# Designing a minibinder against a dihydroorotate dehydrogenase B electron transfer subunit

This site asks a binder to handle charge and nonpolar surface together: lysines, an arginine and an aspartate lie among leucines, a phenylalanine and exposed backbone. The target is the electron transfer subunit of a putative dihydroorotate dehydrogenase B (NAD+) from the Microgenomates group, possibly just one domain of it. All structures and binding outcomes here are computed predictions, not assay results.

Target sequence: MNNIYQTAKIKSVEIETPKVKNFILDSSIRAEPGQYVMIWLPGFNEKPFGIVKPSPLMLSIAKIGPTTEIIHKLKVGDKVTFRGPYGQSFKIKSGKILLIGGGYGVVPLYFLASSISPEKRKNITVVIGARTKKELPFVTKFKKLGCKVLVTTDDGSAGFKGFTTQLTEDLLNRKKFKAVYSCGPMIMMKKIAQLSHTKKIFCQVSLESFFKCGGFGICGECCVNGLIVCKEGPIFEGKVLL

Starting binder, 67 residues: MSFDLDTSGLTPAARAVLEELLYLIEERGMSADRALNRAYDAADKLSMEDQEALYVVFGDVAKQARQ

Here is the predicted structure of the unmutated complex.
């Protein structure tokens, strides 16, 4: 892994949701689906961000604190300093696969889907959940890849009114999938891991949301069930959550 | 049994699949579970957009059938 910082210019900025912006950089890296980079801003601690696409490098960043508030003010032509990639990658199964994303958890799942050849993407079903329609990220982007896309909203403003786990359970009862991949709220990922385990389906989860220490495993704040996410993950078999 | 479903976005082909599902449950007394399995199989023959719309409605049928 590359521990040396690189600097790239922002080539484009796109609003994904009211709180999420997408940034395409004028740089590329060699990365596998599920990996992340560390972004550094002068005067701030570096923060981890999942890779949407490696070439050109694309990131999707939610505004949730001081560092991300500054990033959201950046414009085309501004410079971003980063290092990476870091982390383990998904084990991608052939055949029909199911991707379950809660909110910003879609990022590593989008990289996974985009890494599969275009003619096979019709075998990918994506379930994307949010509280409201305005907060559904990447719906059009997954559709443009050629994936089957289902949405759930807590308030019923789009798609299925309810949780991703309810729709996922119905899909797993009625259709055969080779693998299930999930990323989002812990309660969602635990339920999906349980459903997959009961049906003996290969399952992986991405635990990116727990990164605190710059990808070196020093601080221990990213522990989940005795695992150090930044050192051993972020991709794990779903059974580690059971 | 009756269902409260939003069918406003269904094409004629998708609506035909839903109508058969409801017929099997409401008129023929088939279990919702068995009827849904058939409906999912029928939807697989339709366009990707029809499948997406139907899978949402099937989720509503499954949810209401358990109540």
């Amino acid at each position: 892994m590359n521990n040396i910082y690189q600097t790239a210019k922002i080539k484009s900025v796109e609003i994904e949701t009211p709180k999420v912006k997408n940034f395409i950089l004028d740089s590329s890296i060699r990365a596998e689906p599920g990996q992340y980079v560390m972004i550094w801003l002068p005067g701030f601690n570096e923060k981890p961000f999942g890779i949407v696409k490696p070439s050109p490098l694309m990131l999707s960043i939610a505004k949730i604190g001081p560092t991300t508030e500054i990033i959201h003010k950046l414009k085309v032509g501004d410079k971003v300093t980063f290092r990476g990639p870091y982390g383990q990658s998904f084990k991608i199964k052939s055949g029909k696969i199911l991707l379950i994303g809660g909110g910003y958890g879609v990022v590593p799942l989008y990289f996974l889907a985009s890494s599969i050849s275009p003619e096979k993407r019709k075998n990918i079903t994506v379930v994307i959940g949010a509280r409201t329609k305005k907060e559904l990220p990447f719906v059009t982007k997954f559709k443009k890849l050629g994936c089957k896309v289902l949405v759930t909203t807590d308030d019923g403003s789009a798609g299925f009114k309810g949780f991703t786990t309810q729709l996922t359970e119905d899909l797993l009862n009625r259709k055969k999938f080779k693998a299930v991949y999930s990323c989002g709220p812990m309660i969602m990922m635990k339920k999906i891991a349980q459903l997959s385990h009961t049906k003996k389906i290969f399952c992986q989860v991405s635990l990116e949301s727990f990164f605190k220490c710059g990808g070196f495993g020093i601080c221990g704040e990213c522990c989940v069930n005795g695992l150090i996410v930044c050192k051993e993950g972020p991709i794990f078999e779903g059974k580690v959550l059971l | 049994m009756s269902f409260d479903l939003d069918t406003s976005g269904l094409t004629p082909a998708a609506r035909a699949v839903l109508e058969e599902l409801l017929y099997l449950i409401e008129e023929r007394g088939m279990s919702a579970d068995r009827a849904l399995n058939r409906a999912y199989d029928a939807a697989d023959k339709l366009s990707m957009e029809d499948q997406e719309a139907l899978y949402v409605v099937f989720g509503d049928v499954a949810k209401q059938a358990r109540q």

At the start, the binder's helix 2 faces target D170, R174 and K175, while helix 3 runs along the target's K148–L150 strand to the G159–K161 loop. Each round mutates the best design so far, called the reference, and is compared with it. Mutated residues always belong to the binder.

## Round 1: N37->W/V56->I

The pair comes out far behind in the prediction, with no reliable binding pose. In the reference, N37 on helix 2 hydrogen-bonds to target R174, and V56 on helix 3 rests against G159 and F160. Both replacements add bulk, and tryptophan gives up the small polar amide, but their effects cannot be separated.

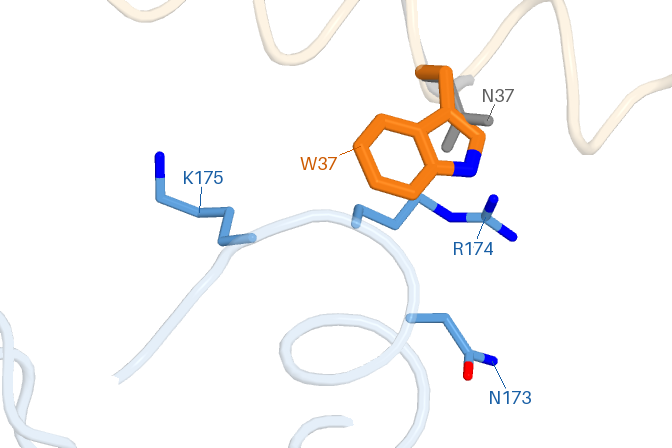
N37->W overlaid on the reference pose near target N173, R174 and K175, with the old side chain gray, the new one orange and target residues blue. These views use one predicted model apiece and draw its polar contacts as dashes; the description keeps to bonds found in a majority of the models.

## Round 2: Y40->F/K63->L

By the model, this variant is much less likely to bind, and its placement is uncertain. Phenylalanine lacks the hydroxyl with which Y40 can hydrogen-bond to target D170. Leucine cannot reproduce the hydrogen bond from K63, on helix 3, to the target's K161 backbone. Either loss could matter.

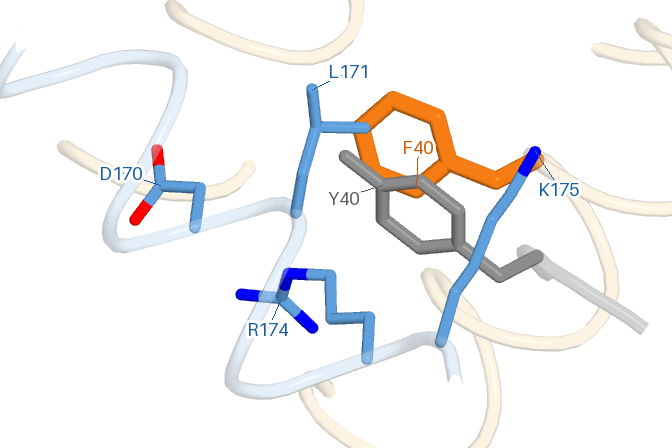
Y40->F beside target D170, L171, R174 and K175.

## Round 3: T11->S/N37->D/V56->I

These mutations are expected to hurt badly, leaving no dependable pose. T11 is a loop residue without lasting target contact, and isoleucine enlarges position 56 beside target F160. Aspartate at 37 might seem a natural partner for R174, so charge alone does not explain the result.

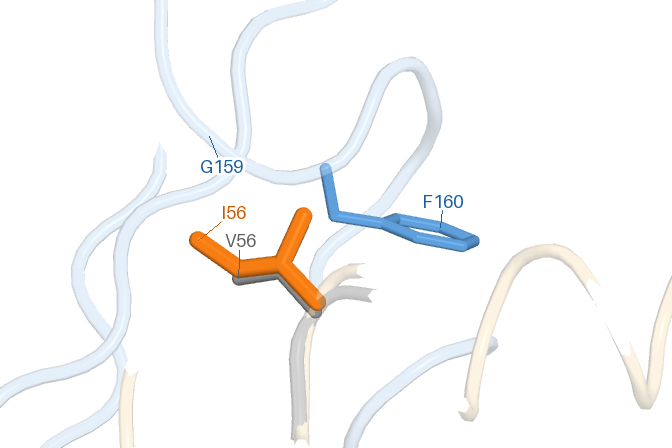
V56->I overlaid on the reference pose beside target G159 and F160.

## Round 4: N37->E/Y40->F/M48->N

Predicted binding is much weaker, and the model cannot settle the complex. The variant alters the hydrogen-bond partners of target R174 and D170. It also shortens M48, which lies against K122 and K148, to a polar residue less suited to their hydrocarbon stems. No single cause stands out.

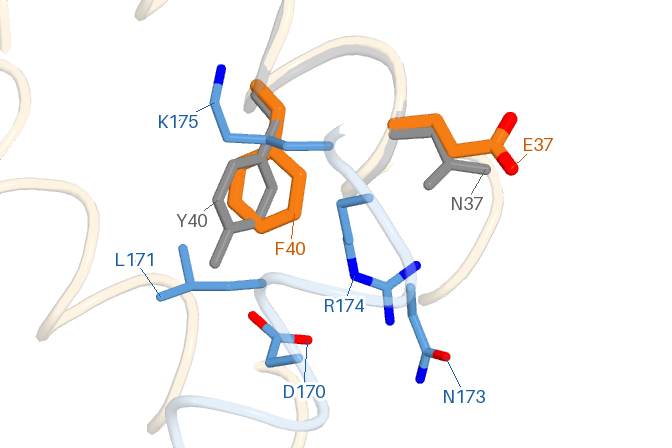
Y40->F and N37->E overlaid on the reference pose near target D170, R174 and K175.

## Round 5: D33->Q

This single mutation falls far behind in the prediction and yields no trustworthy pose. D33, on helix 2, holds target R174 through a salt bridge and a backbone hydrogen bond. Glutamine removes the charge, suggesting that the starting design relies on an acid near this arginine.

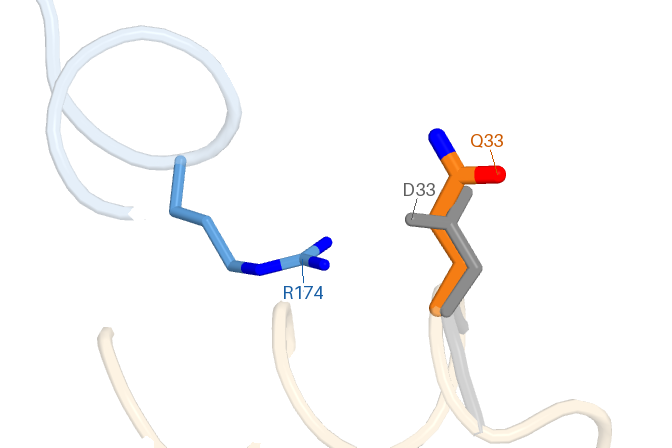
D33->Q overlaid on the reference pose beside target R174.

## Round 6: D60->M

The methionine variant is predicted to bind more tightly. D60, on helix 3, only grazes target F160, whereas M60 packs against it. A flexible nonpolar chain probably suits the aromatic ring better than a carboxylate does. D60->M enters the reference.

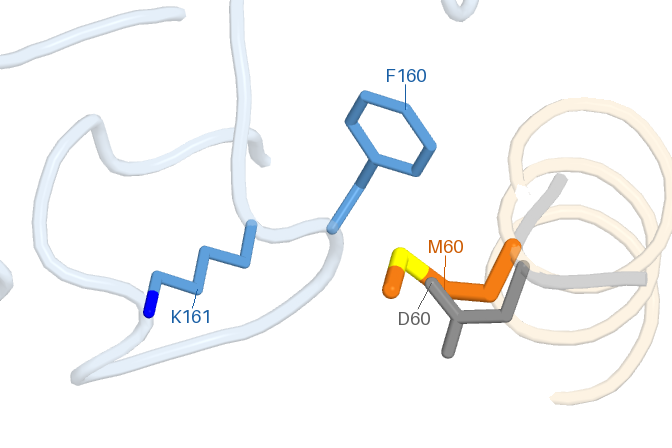
D60->M beside target F160 and K161.

## Round 7: E52->Q/V56->I

The model makes this pair much less likely to bind. On helix 3, Q52 keeps the hydrogen bond to the target's V149 backbone, but loses E52's salt bridge with K143 and its packing on V149 and L150. I56 touches the same residues as valine, so suspicion falls on position 52.

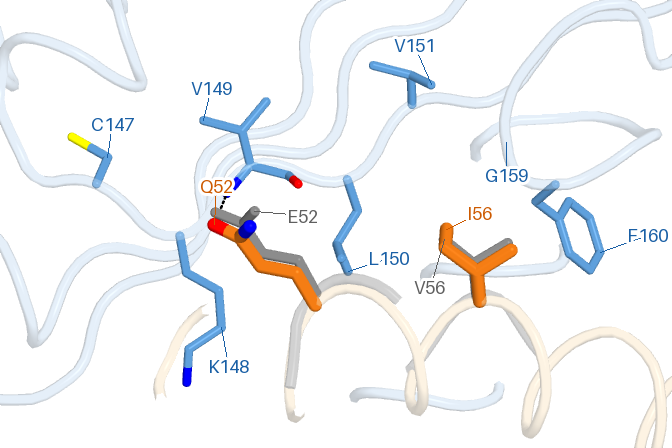
E52->Q and V56->I beside target K148, V149, L150, G159 and F160.

## Round 8: Y40->D

This mutation comes out about level in the prediction. Aspartate exchanges tyrosine's hydrogen bond to target D170 for salt bridges with R174 and K175. Binder F58 gains contact with R174, while D33 and L36 lose theirs. The gains and losses appear to cancel, and the reference keeps Y40.

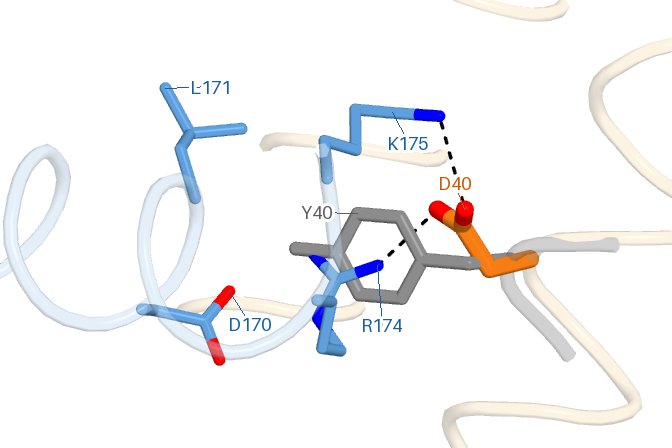
Y40->D among target D170, L171, R174 and K175.

## Round 9: N37->Q/G59->A

Together these are expected to help. The longer Q37 packs against target R174 and hydrogen-bonds to its backbone. On helix 3, alanine turns glycine's marginal contact with F160 into packing, and may also steady the helix. Binder R66 gains a salt bridge with D170, while the Y40–D170 and D33–R174 hydrogen bonds and the L36 packing go. Both mutations join the reference, their separate contributions unknown.

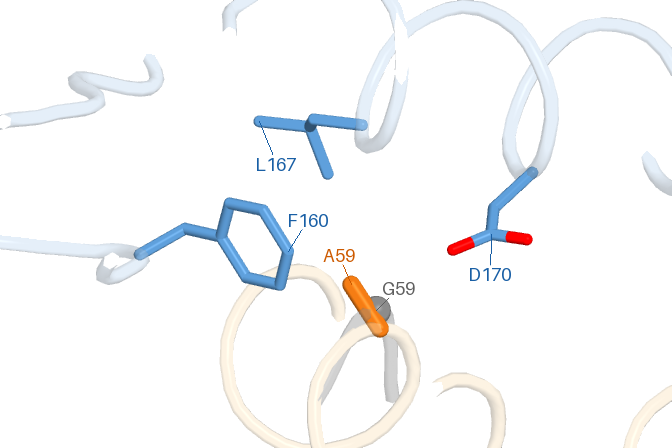
G59->A beside target F160, L167 and D170.

## Round 10: Q51->M/R66->Q

This variant is predicted to bind far more weakly, without a well-defined pose. Both mutations remove polar links from helix 3: methionine cannot replace Q51's hydrogen bond to target K148, and glutamine cannot make R66's salt bridge with D170.

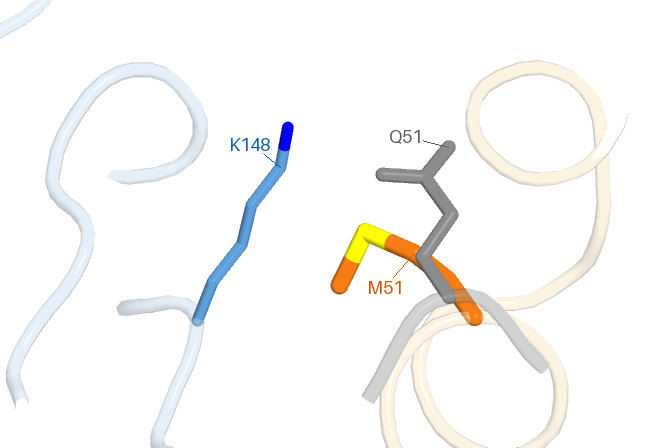
Q51->M beside target K148.

## Round 11: L36->E/M48->Y/Y55->T

The trio lands far behind in the prediction, with its position on the target unresolved. L36 only brushes target R174, but M48 lies against K122, C147 and K148, where a rigid ring may fit poorly. Y55 covers K148, L150, L171 and K175 and hydrogen-bonds to K175, a span threonine is unlikely to match. The blame cannot be apportioned.

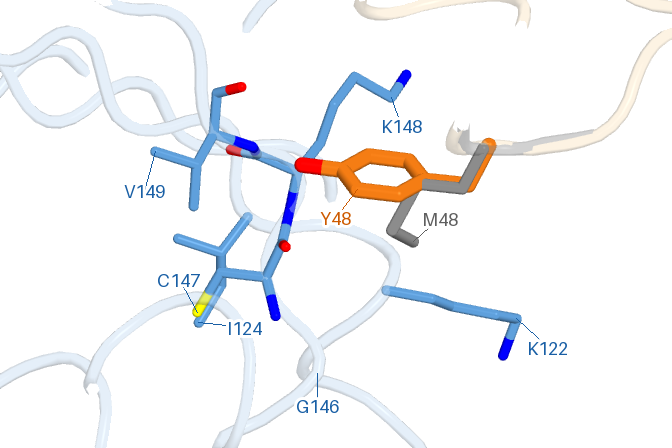
M48->Y overlaid on the reference pose near target K122, G146, C147 and K148.

## Round 12: L36->A/R66->F

Binding becomes much less likely by the model, which finds no convincing pose. Phenylalanine removes the salt bridge to target D170. L36 contributes little direct contact, though trimming it might disturb the binder's own packing.

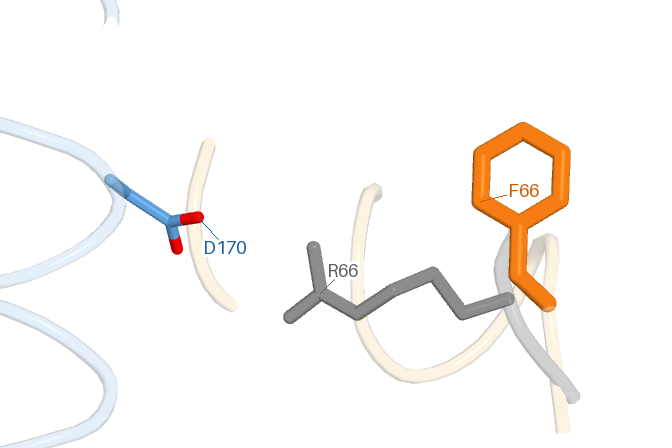
R66->F overlaid on the reference pose beside target D170.

## Round 13: E52->Q

On its own, this mutation is expected to hurt. Glutamine retains the hydrogen bond to the target's V149 backbone and contact with K148 and L150, but no longer packs on V149. The K143 salt bridge is not seen in this reference, so the cost may reflect a looser fit or weaker general attraction to nearby lysines.

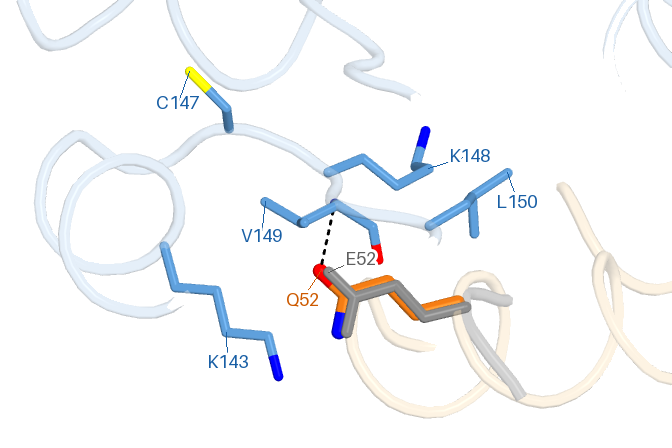
E52->Q near target K143, K148, V149 and L150.

## Round 14: Y23->D/Y40->D/V56->I

The combination comes out ahead in the prediction. D40 adds salt bridges to tyrosine's packing on target R174 and K175, and I56 reaches L150 as well as G159 and F160. Position 23, on helix 1, has no persistent target contact before or after. Binder F58 now meets R174 and A59 meets D170, while the D33 and R66 salt bridges disappear.

All three mutations are carried forward, and none can claim the gain alone. V56->I also appears in losing variants, so its partners evidently matter.

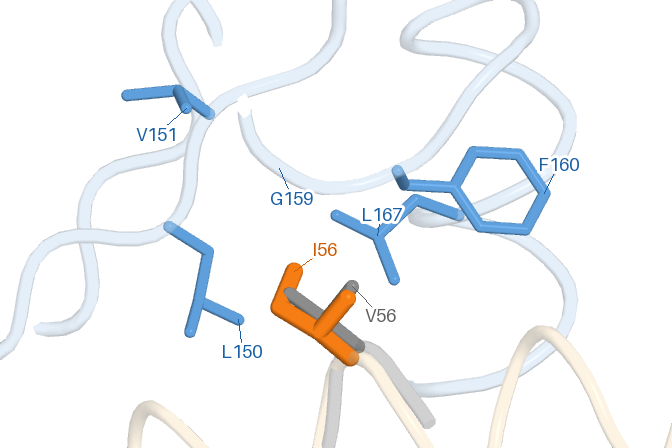
V56->I beside target L150, G159 and F160.

## Round 15: E52->H/A59->G

Predicted binding weakens sharply, and no pose is secure. Histidine lacks the negative charge with which E52 pairs with target K143 in this reference. Glycine removes the methyl group touching F160 and D170.

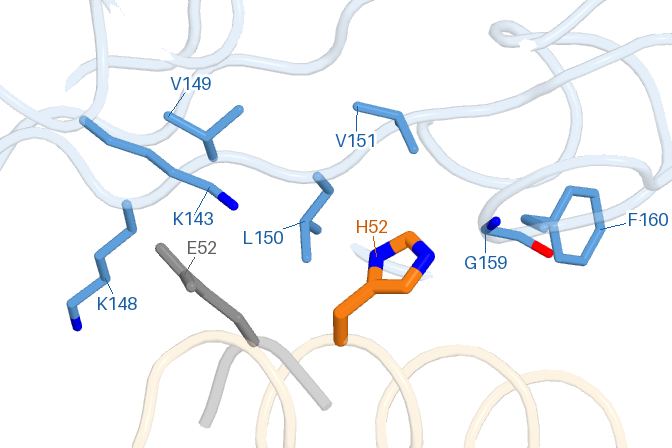
E52->H near target K143, K148, V149 and L150.

## Round 16: E52->M/A62->L

The model expects this pair to hurt greatly and cannot place the binder reliably. Methionine offers neither E52's salt bridge nor a good partner for the target's V149 backbone. Leucine adds bulk on helix 3 where A62 only skims D170.

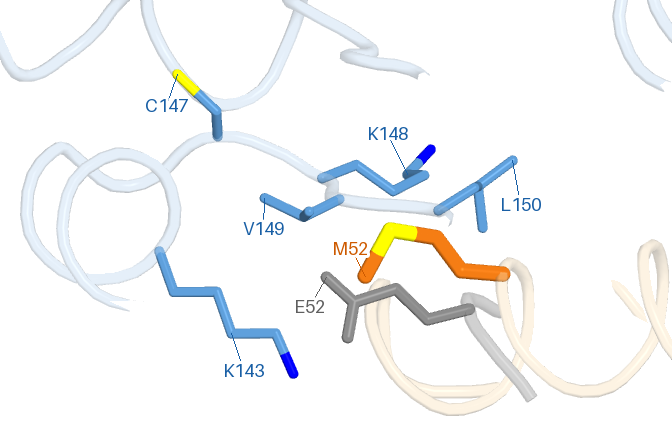
E52->M overlaid on the reference pose near target K143, K148, V149 and L150.

## Round 17: E52->W

With tryptophan here, the design is far less likely to bind by the model, and no clear pose emerges. A large neutral ring replaces a slim acid that reaches both target K143 and the V149 backbone. Lost charge and crowding are both plausible causes.

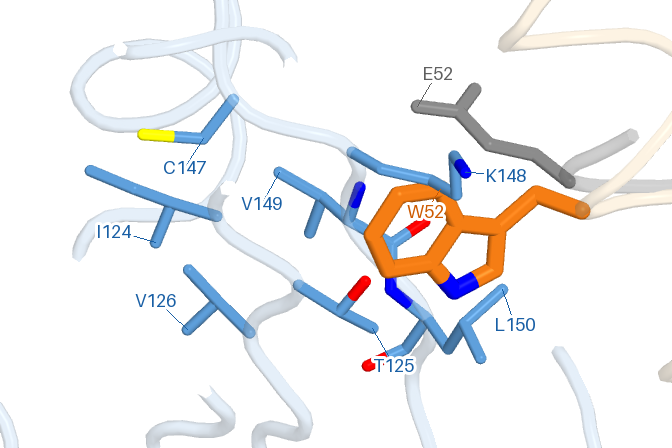
E52->W overlaid on the reference pose near target I124, K148, V149 and L150.

## The final design

The best design comes from round 14 and carries Y23->D/N37->Q/Y40->D/V56->I/G59->A/D60->M. It is far ahead of the start in the prediction, with a confidently modelled interface.

Final sequence: MSFDLDTSGLTPAARAVLEELLDLIEERGMSADRALQRADDAADKLSMEDQEALYIVFAMVAKQARQ

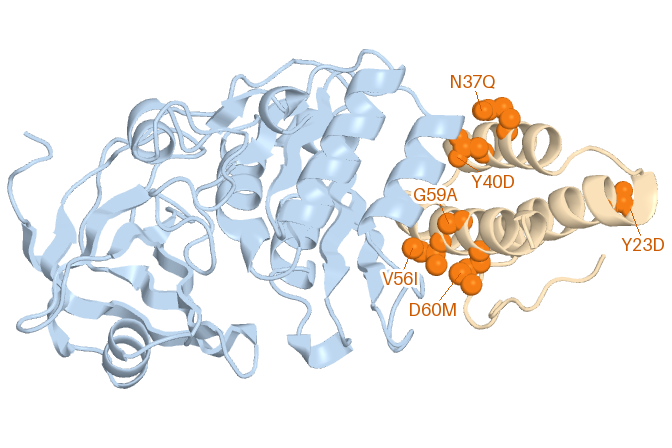
The final complex, with the target pale blue, the binder pale orange and side chains that differ from the start as orange spheres.

## What this target wants from a binder

The predictions favor acids facing the target's basic residues. Glutamate at binder position 52 is the clearest case, reaching K143 and the V149 backbone; every variant replacing it falls behind. D40 and D44 meet K175, and D40 also pairs with R174, alongside contacts from Q37 and F58. The starting design needs D33, but its salt bridge becomes dispensable in designs carrying D40.

Around target F160, the model favors nonpolar side chains: M60, whose benefit is shown alone, and I56 and A59, which succeed in combinations. M48, Q51 and Y55 cover the K148 region, and K63 hydrogen-bonds to the K161 backbone. These are worth keeping, although they are only ever mutated alongside other positions.

The predictions argue against neutral or bulky residues at 52, removing an acid near R174 without a replacement, and stripping several hydrogen bonds or salt bridges at once.